Researcher: The target is an SseB family protein from Gammaproteobacteria bacterium.
Target sequence: MSTENSIDLNELLNQAHQGELEVDAFMSQFLQTQIFMPVTDPKDSDDSAPIGFQKSDKAVPLTLDTGEGFQVMILFSDPQQSKAFLQGFPEYTGGFIAEVPWMLERLGEGMGFSLNPNNENGIDFDPETVRQLLTLHQKQSQQS
Starting nanobody, numbered sequentially along its chain: EVQLVESGGGLVQAGGSLRLSCVASGISIEDDQMAWYRQPPGNERDWVATIVGGLTKYADSVKGRFTVSRDNAKNTLYLQMNSLEPEDTATYYCWDVTNDIWGQGTLVTVSS

Predicted starting complex, target first:
């Protein structure tokens, strides 16, 4: 009973792909989950910033182009889901777990994201869907 | 048996264009992460571009000039190279990252 509000993102994704969960219910629950965000250090072409102190604040998320005029940030439901994908991006050797609303606030304007890309349980979010998630998050915060 | 065979390399003048092909046999590349690398003479292999699903990423040195794409009906990966510069001279390799299979390479020479 103590973990009743704990949401397993892998199970949530499975339910969505099996048609067991309506889109609005998925989005509401997704906002309460965490994701793994792969990052790399910024290019070291500028001597102006101390490397060790500010590297984590300047960590660069993995982004890919969609061919539709926007980029997507690459995210995973957990670090294990990322292993095969990141083999082709050797600069992205690490990352961290983040709350979904925190991740949404860090997306660049006009960006989407791709959760578990190239996996059977993956879901893509275009910029319009990101805006819908942010709106829903604001409503949930006001209702508490 | 899975093979990747590159073709389309050759000699081209600076400012010209080439399209490289990488034909896969023995497996479908439709869902695979695929990449292009190049090895300039006397240097190590450098990453050029990656495609996974419909998503792409390019090295800064080729962004805006090179386009990676695939044709699933032909099981083929392409690299369209425009506005070629002498610094693009290299052997270009196709890599199926998902299955860890490399092609044999195709030579591109850009003359000034």
Every structure and every outcome we discuss is computed; none has been measured in an experiment.

Researcher: The first trial puts three mutations into CDR2 of the starting design, which is the baseline: L55Y, K57N and Y58I. True or false: together they are predicted to favor binding to the target.

Modeller: False; they are predicted to disfavor it, by a large margin. In the baseline, the binder's Leu55 packs against target residues Leu64, Thr66 and Val72. Its Lys57 lies along Leu62, Leu64 and Phe89, and its side chain hydrogen-bonds to the backbone of Thr63. Tyr58 only grazes Asp65. The triple variant has no reliable predicted placement, so there are no new contacts to compare. Asn57 is shorter than lysine and uncharged, which may matter, but the trial can't separate the three mutations. The baseline stays.

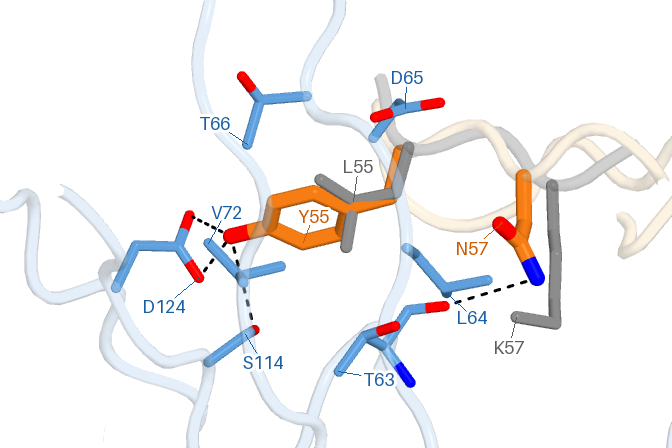
Close-up of L55Y and K57N, with old side chains gray, new ones orange, and target residues including Leu64, Thr66 and Val72 blue. Dashes in these pictures mark polar contacts in a single prediction; the text goes by what most predictions agree on, which may be fewer bonds.

Researcher: Next is a single mutation in CDR1, Q33K. Would the complex be more or less stable?

Modeller: Less stable, and the predicted drop is large. Gln33 sits opposite the target's Phe85, and its side chain hydrogen-bonds to that residue's backbone. With lysine there, the binder can't be placed with confidence. A likely reason is that a positive charge is poorly suited to a spot beside phenylalanine. The baseline is unchanged.

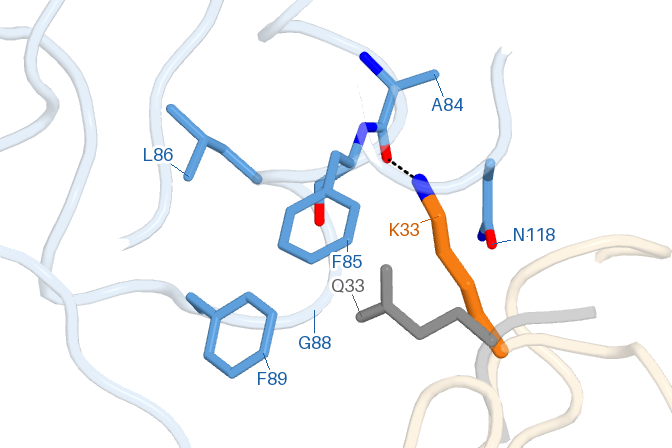
Close-up of Q33K beside target residues Phe85, Gly88 and Phe89.

Researcher: Now K57L, on its own. Up, down or flat for predicted binding?

Modeller: Down, and steeply. Lys57 does two things in the baseline: its long carbon chain packs on Leu62, Leu64 and Phe89, and its charged end reaches the backbone of Thr63. Leucine could still offer a greasy surface, but it can't form that hydrogen bond and carries no charge. No trustworthy pose comes out of the prediction. The inference is that greasy contact alone isn't enough here. We keep the baseline.

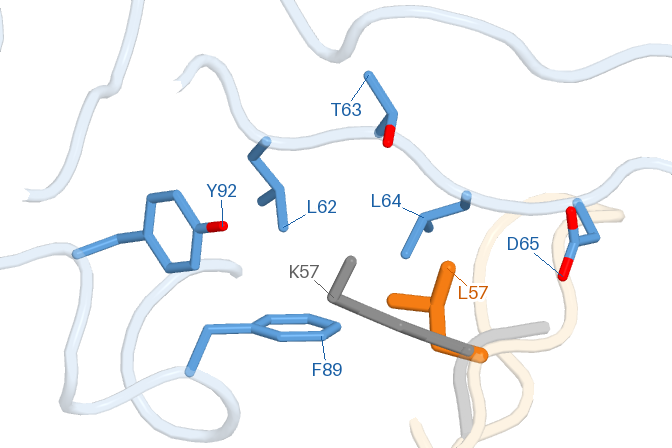
Close-up of K57L, laid onto the baseline's pose, near target residues Leu62, Thr63, Leu64 and Phe89.

Researcher: The following trial pairs G54I with L55M, neighbors in CDR2. Is the pair favorable or unfavorable for binding?

Modeller: Neither; the prediction is neutral. Gly54 has no side chain and only brushes the target's Asp65 and Thr66, whereas Ile54 packs on Thr66 and Glu68. Met55 keeps the contacts with Leu64 and Val72 and exchanges Thr66 for Ile74. The added contact at 54 brings no predicted gain, perhaps because a greasy side chain has little to offer the charged Glu68. With no improvement, the pair isn't carried forward.

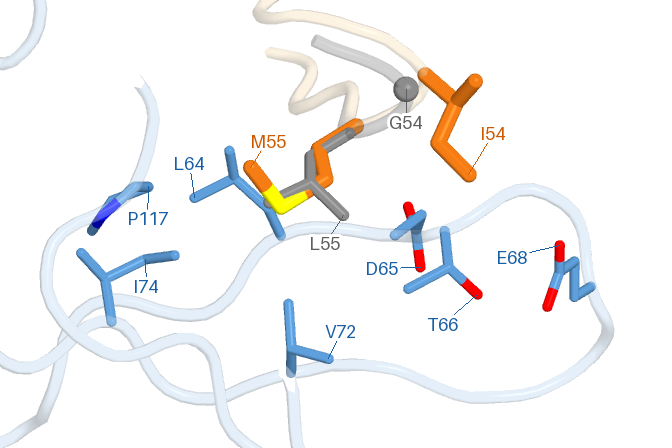
Close-up of G54I and L55M near target residues Leu64, Thr66, Glu68 and Ile74.

Researcher: This trial spans two loops: D31T and D32Y in CDR1, with L55T in CDR2. Does the binder bind better or worse than the baseline?

Modeller: Worse, by a wide predicted margin. Asp31 uses its own backbone to hydrogen-bond with the target's Asn118, and Asp32 lies close to the same residue with little contact. Leu55 is the greasy side chain resting on Leu64, Thr66 and Val72. The variant's position on the target is too uncertain to read contacts from. Threonine is smaller and more polar than leucine, so weaker packing at 55 is plausible, but the CDR1 changes could be responsible too. The baseline holds.

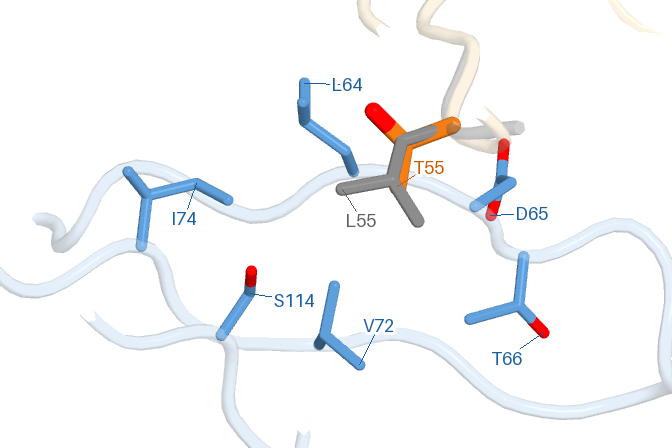
Close-up of L55T, laid onto the baseline's pose, near target residues Leu64, Thr66 and Val72.

Researcher: Back to position 57, with K57Q alone. True or false: it is predicted to favor binding.

Modeller: False; a large loss is predicted. Glutamine is polar and can hydrogen-bond, so it resembles lysine more than leucine does. Yet it is shorter and has no charge, and the prediction again gives no dependable pose. Set beside K57L, this suggests that lysine's combination of length, greasy stem and positive charge matters, and that neither greasiness nor polarity replaces it. Lys57 remains in the baseline.

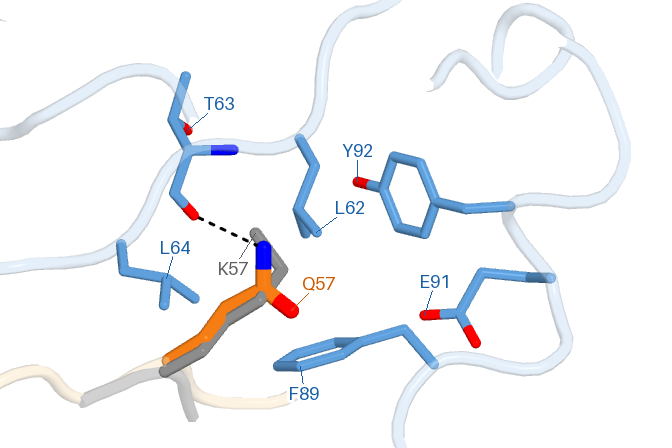
Close-up of K57Q near target residues Leu62, Thr63, Leu64 and Phe89.

Researcher: What about T56R together with K57Y? Is the predicted complex more or less stable?

Modeller: Much less stable. Thr56 pairs with the target's Asp65 backbone to backbone, a contact that doesn't depend directly on its side chain. Lys57 has the packing and the hydrogen bond already described. The double variant yields no pose worth interpreting. Tyrosine offers an aromatic ring but not lysine's charge, which fits the earlier results at 57, though the share due to T56R is unknown. Neither mutation is kept.

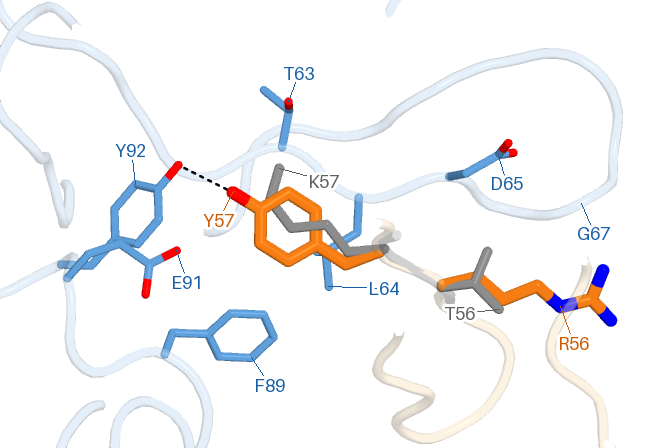
Close-up of T56R and K57Y near target residues Thr63, Leu64, Asp65 and Phe89.

Researcher: Moving to CDR3, the trial is V97T. Up, down or flat?

Modeller: Flat, according to the prediction. Val97 packs on the target's Gln87 and Gly88, at the helix next to Phe85. Thr97 stays near both but touches them only lightly. Threonine is close to valine in size, though more polar, and the thinner contact carries no visible cost. That suggests this edge of the interface contributes modestly. Valine stays in the baseline.

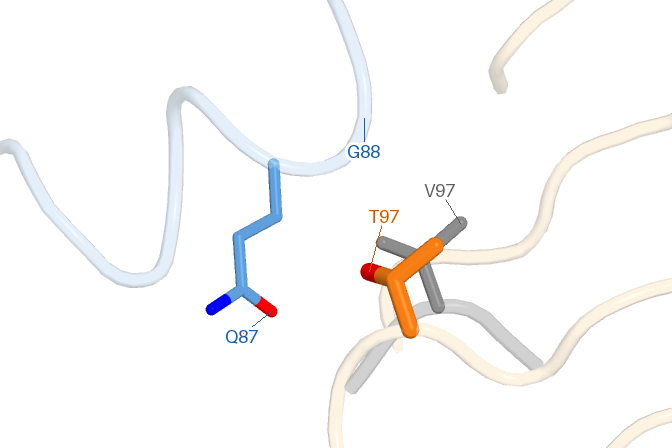
Close-up of V97T beside target residues Gln87 and Gly88.

Researcher: Position 54 again, this time G54R by itself. Favorable or unfavorable for binding?

Modeller: Favorable, with a plain predicted gain. Where Gly54 merely skirted Asp65 and Thr66, Arg54 packs on Thr66 and forms a salt bridge with Glu68. Opposite charges attract, which probably explains why arginine helps where isoleucine, tried alongside L55M, did not. G54R is carried forward, so the baseline now has Arg54.

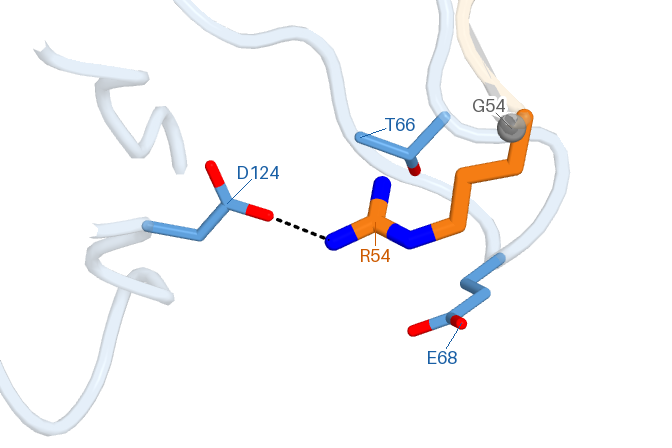
Close-up of G54R near target residues Thr66 and Glu68.

Researcher: On that new baseline come V52Y and L55M in CDR2, plus V97S in CDR3. Does the binder bind better or worse?

Modeller: Better, by a plain predicted margin. Val52 packed on Phe85 and Asn118; Tyr52 packs on both, adds Pro117, and hydrogen-bonds to the backbone of Asn118. Met55 keeps Leu64 and Thr66 but gives up Val72. Ser97 has only slight contact with Gln87, and Asp31's backbone loses its hydrogen bond to Asn118. Tyrosine's larger aromatic surface and hydroxyl may offset those losses, but no variant isolates it. All three mutations join the baseline.

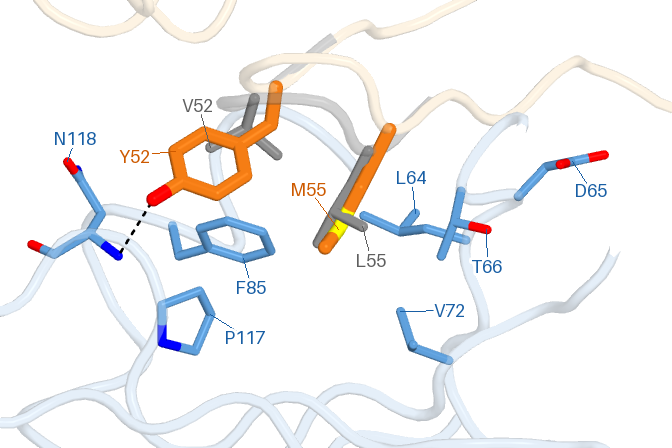
Close-up of V52Y and L55M near target residues Leu64, Phe85, Pro117 and Asn118.

Researcher: The next trial restores two original residues, R54G and M55L. True or false: the reversal is predicted to favor binding.

Modeller: False; binding is predicted to be worse, though not drastically. The contacts only partly account for it. In this baseline's model, Arg54 grazes Asp65 and Thr66 without the earlier salt bridge to Glu68, and Gly54 touches the same two residues. Leu55 even regains Val72. Elsewhere, Trp47 gains a hydrogen bond to Gly88's backbone, and Tyr52 switches its own from Asn118's backbone to Pro117's. Losing a positive charge near Glu68 may be the cost. Arg54 and Met55 stay.

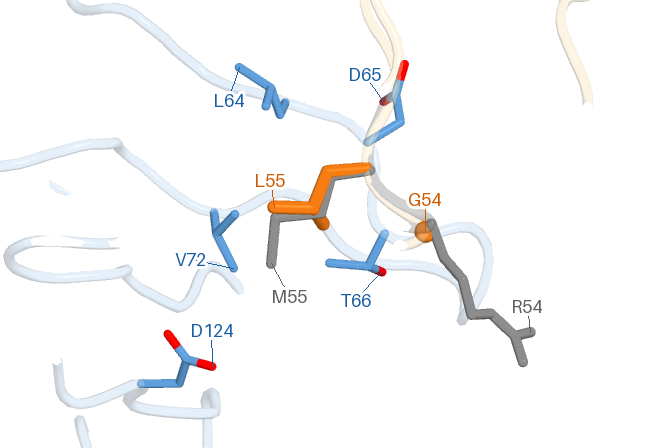
Close-up of R54G and M55L near target residues Leu64, Asp65, Thr66 and Val72.

Researcher: Now Q33M in CDR1 with S97V in CDR3. Would the complex be more or less stable than the baseline?

Modeller: More stable, with a plain predicted improvement. Gln33 was hydrogen-bonding to the backbones of Phe85 and Gly88; Met33 gives that up and packs on Phe85 and Phe89. Val97 restores packing on Gln87 and Gly88. Tyr52's hydrogen bond moves to Pro117's backbone, and Trp95 loses its contact with Gln87. Greasy methionine plausibly suits the two phenylalanines, but the trial doesn't divide the gain between its mutations. Both enter the baseline.

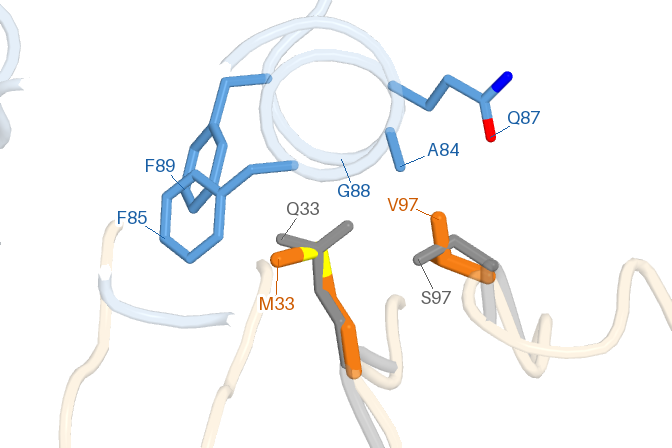
Close-up of Q33M and S97V near target residues Phe85, Gln87, Gly88 and Phe89.

Researcher: This trial combines M33R with T50I. Predicted binding: up, down or flat?

Modeller: Down, and by a lot. Met33 packs between binder and target against Phe85 and Phe89. Thr50 packs on Gly88 and Phe89, and its side chain hydrogen-bonds to Gly88's backbone. The variant has no well-defined pose. Arginine brings a charge to a greasy spot, much as lysine did at 33, while isoleucine can't make threonine's hydrogen bond. Either could contribute. The baseline is kept.

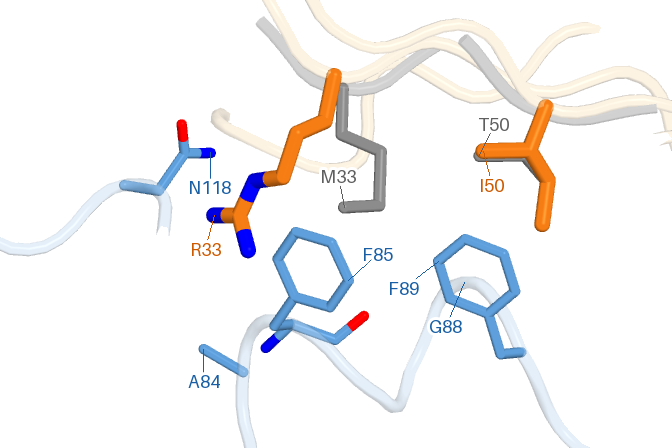
Close-up of M33R and T50I near target residues Phe85, Gly88 and Phe89.

Researcher: Next are Y52F, K57S and V97S together. Favorable or unfavorable?

Modeller: Unfavorable, with a large predicted loss. Tyr52 packs on Phe85, Pro117 and Asn118 and hydrogen-bonds to Pro117's backbone; phenylalanine lacks the hydroxyl for that bond. Lys57, which now also packs on Tyr92, becomes a short, uncharged serine. Val97 would lose bulk against Gln87 and Gly88. The prediction can't settle where the variant sits. Losing Lys57 fits the earlier pattern, but the blame can't be apportioned. Nothing is carried forward.

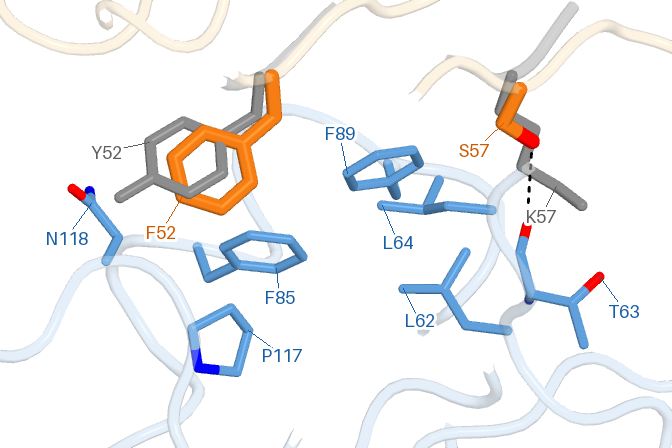
Close-up of Y52F and K57S near target residues Leu62, Thr63, Phe85 and Pro117.

Researcher: And K57W with V97S: better or worse than the baseline?

Modeller: Worse, again by a large predicted margin. Tryptophan is big and aromatic, and target residues Phe89 and Tyr92 are aromatic too, yet no confident placement emerges. Like the other replacements at 57, it lacks lysine's positive charge. V97S may add to the loss, although serine at 97 was also part of a trial that improved the prediction. Lys57 and Val97 remain.

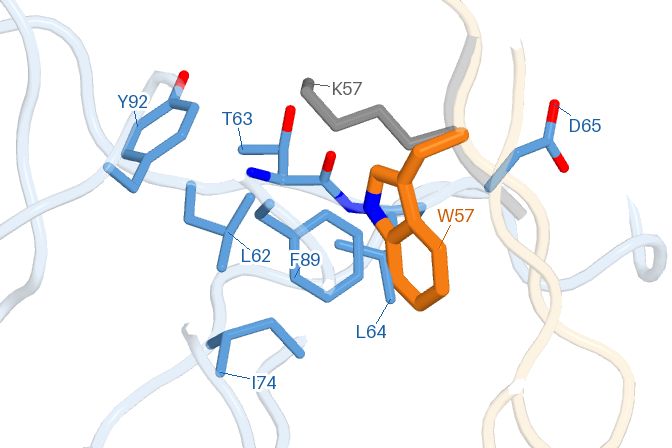
Close-up of K57W, laid onto the baseline's pose, near target residues Leu62, Leu64, Phe89 and Tyr92.

Researcher: Then M33F, Y52F and V97T. True or false: the set is predicted to favor binding.

Modeller: False; it is predicted to disfavor binding strongly. Phenylalanine at 33 is greasy like methionine but more rigid, and at 52 it removes the hydroxyl behind the hydrogen bond to Pro117. V97T was neutral alone in the starting design, so it is a less likely culprit. With the pose unresolved, the contacts can't say which change matters most. The baseline stands.

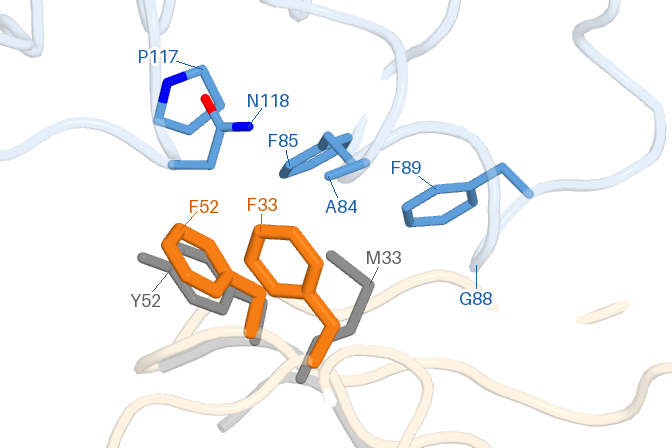
Close-up of M33F and Y52F near target residues Phe85, Phe89, Pro117 and Asn118.

Researcher: Which design is the best overall, then?

Modeller: The baseline as it now stands, which differs from the start by Q33M, V52Y, G54R and L55M. It is predicted to bind far better than the starting design, and its modelled interface is confident.
Best design: EVQLVESGGGLVQAGGSLRLSCVASGISIEDDMMAWYRQPPGNERDWVATIYGRMTKYADSVKGRFTVSRDNAKNTLYLQMNSLEPEDTATYYCWDVTNDIWGQGTLVTVSS

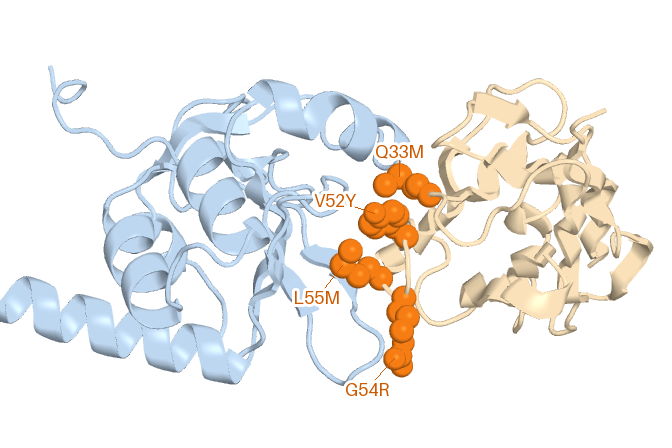
The whole complex, target pale blue and binder pale orange, with the side chains that differ from the start as orange spheres.

Researcher: What does this target want from a binder?

Modeller: Above all, the predictions favor keeping lysine at 57. Every replacement tried there, alone or in company, comes out far worse. It needs a long side chain that packs on Leu62, Leu64, Phe89 and Tyr92 and also hydrogen-bonds to Thr63's backbone. Arginine is untested.

At 54, they favor a positive charge near Glu68. The final model shows that salt bridge, and arginine alone improved the prediction.

At 33, facing Phe85 and Phe89, they favor methionine and advise against positive charge: lysine alone fails, and arginine fails alongside T50I. Phenylalanine is doubtful, having been tried only in a losing group.

At 52, tyrosine looks best, with its ring against Phe85 and Pro117 and a hydroxyl to hydrogen-bond, but no trial isolates it. At 55, leucine and methionine both seem workable against Leu64; threonine and tyrosine appear only in losing groups. Threonine at 50 is worth keeping for its bond to Gly88's backbone, though T50I was never tested alone. Position 97 is more forgiving, with valine a sound choice.

Asp60, in the framework, forms a salt bridge with the target's Lys43, and Thr56 pairs with Asp65 through its backbone. Asp60 was never varied and Thr56 only alongside K57Y, so leaving both alone is the cautious reading.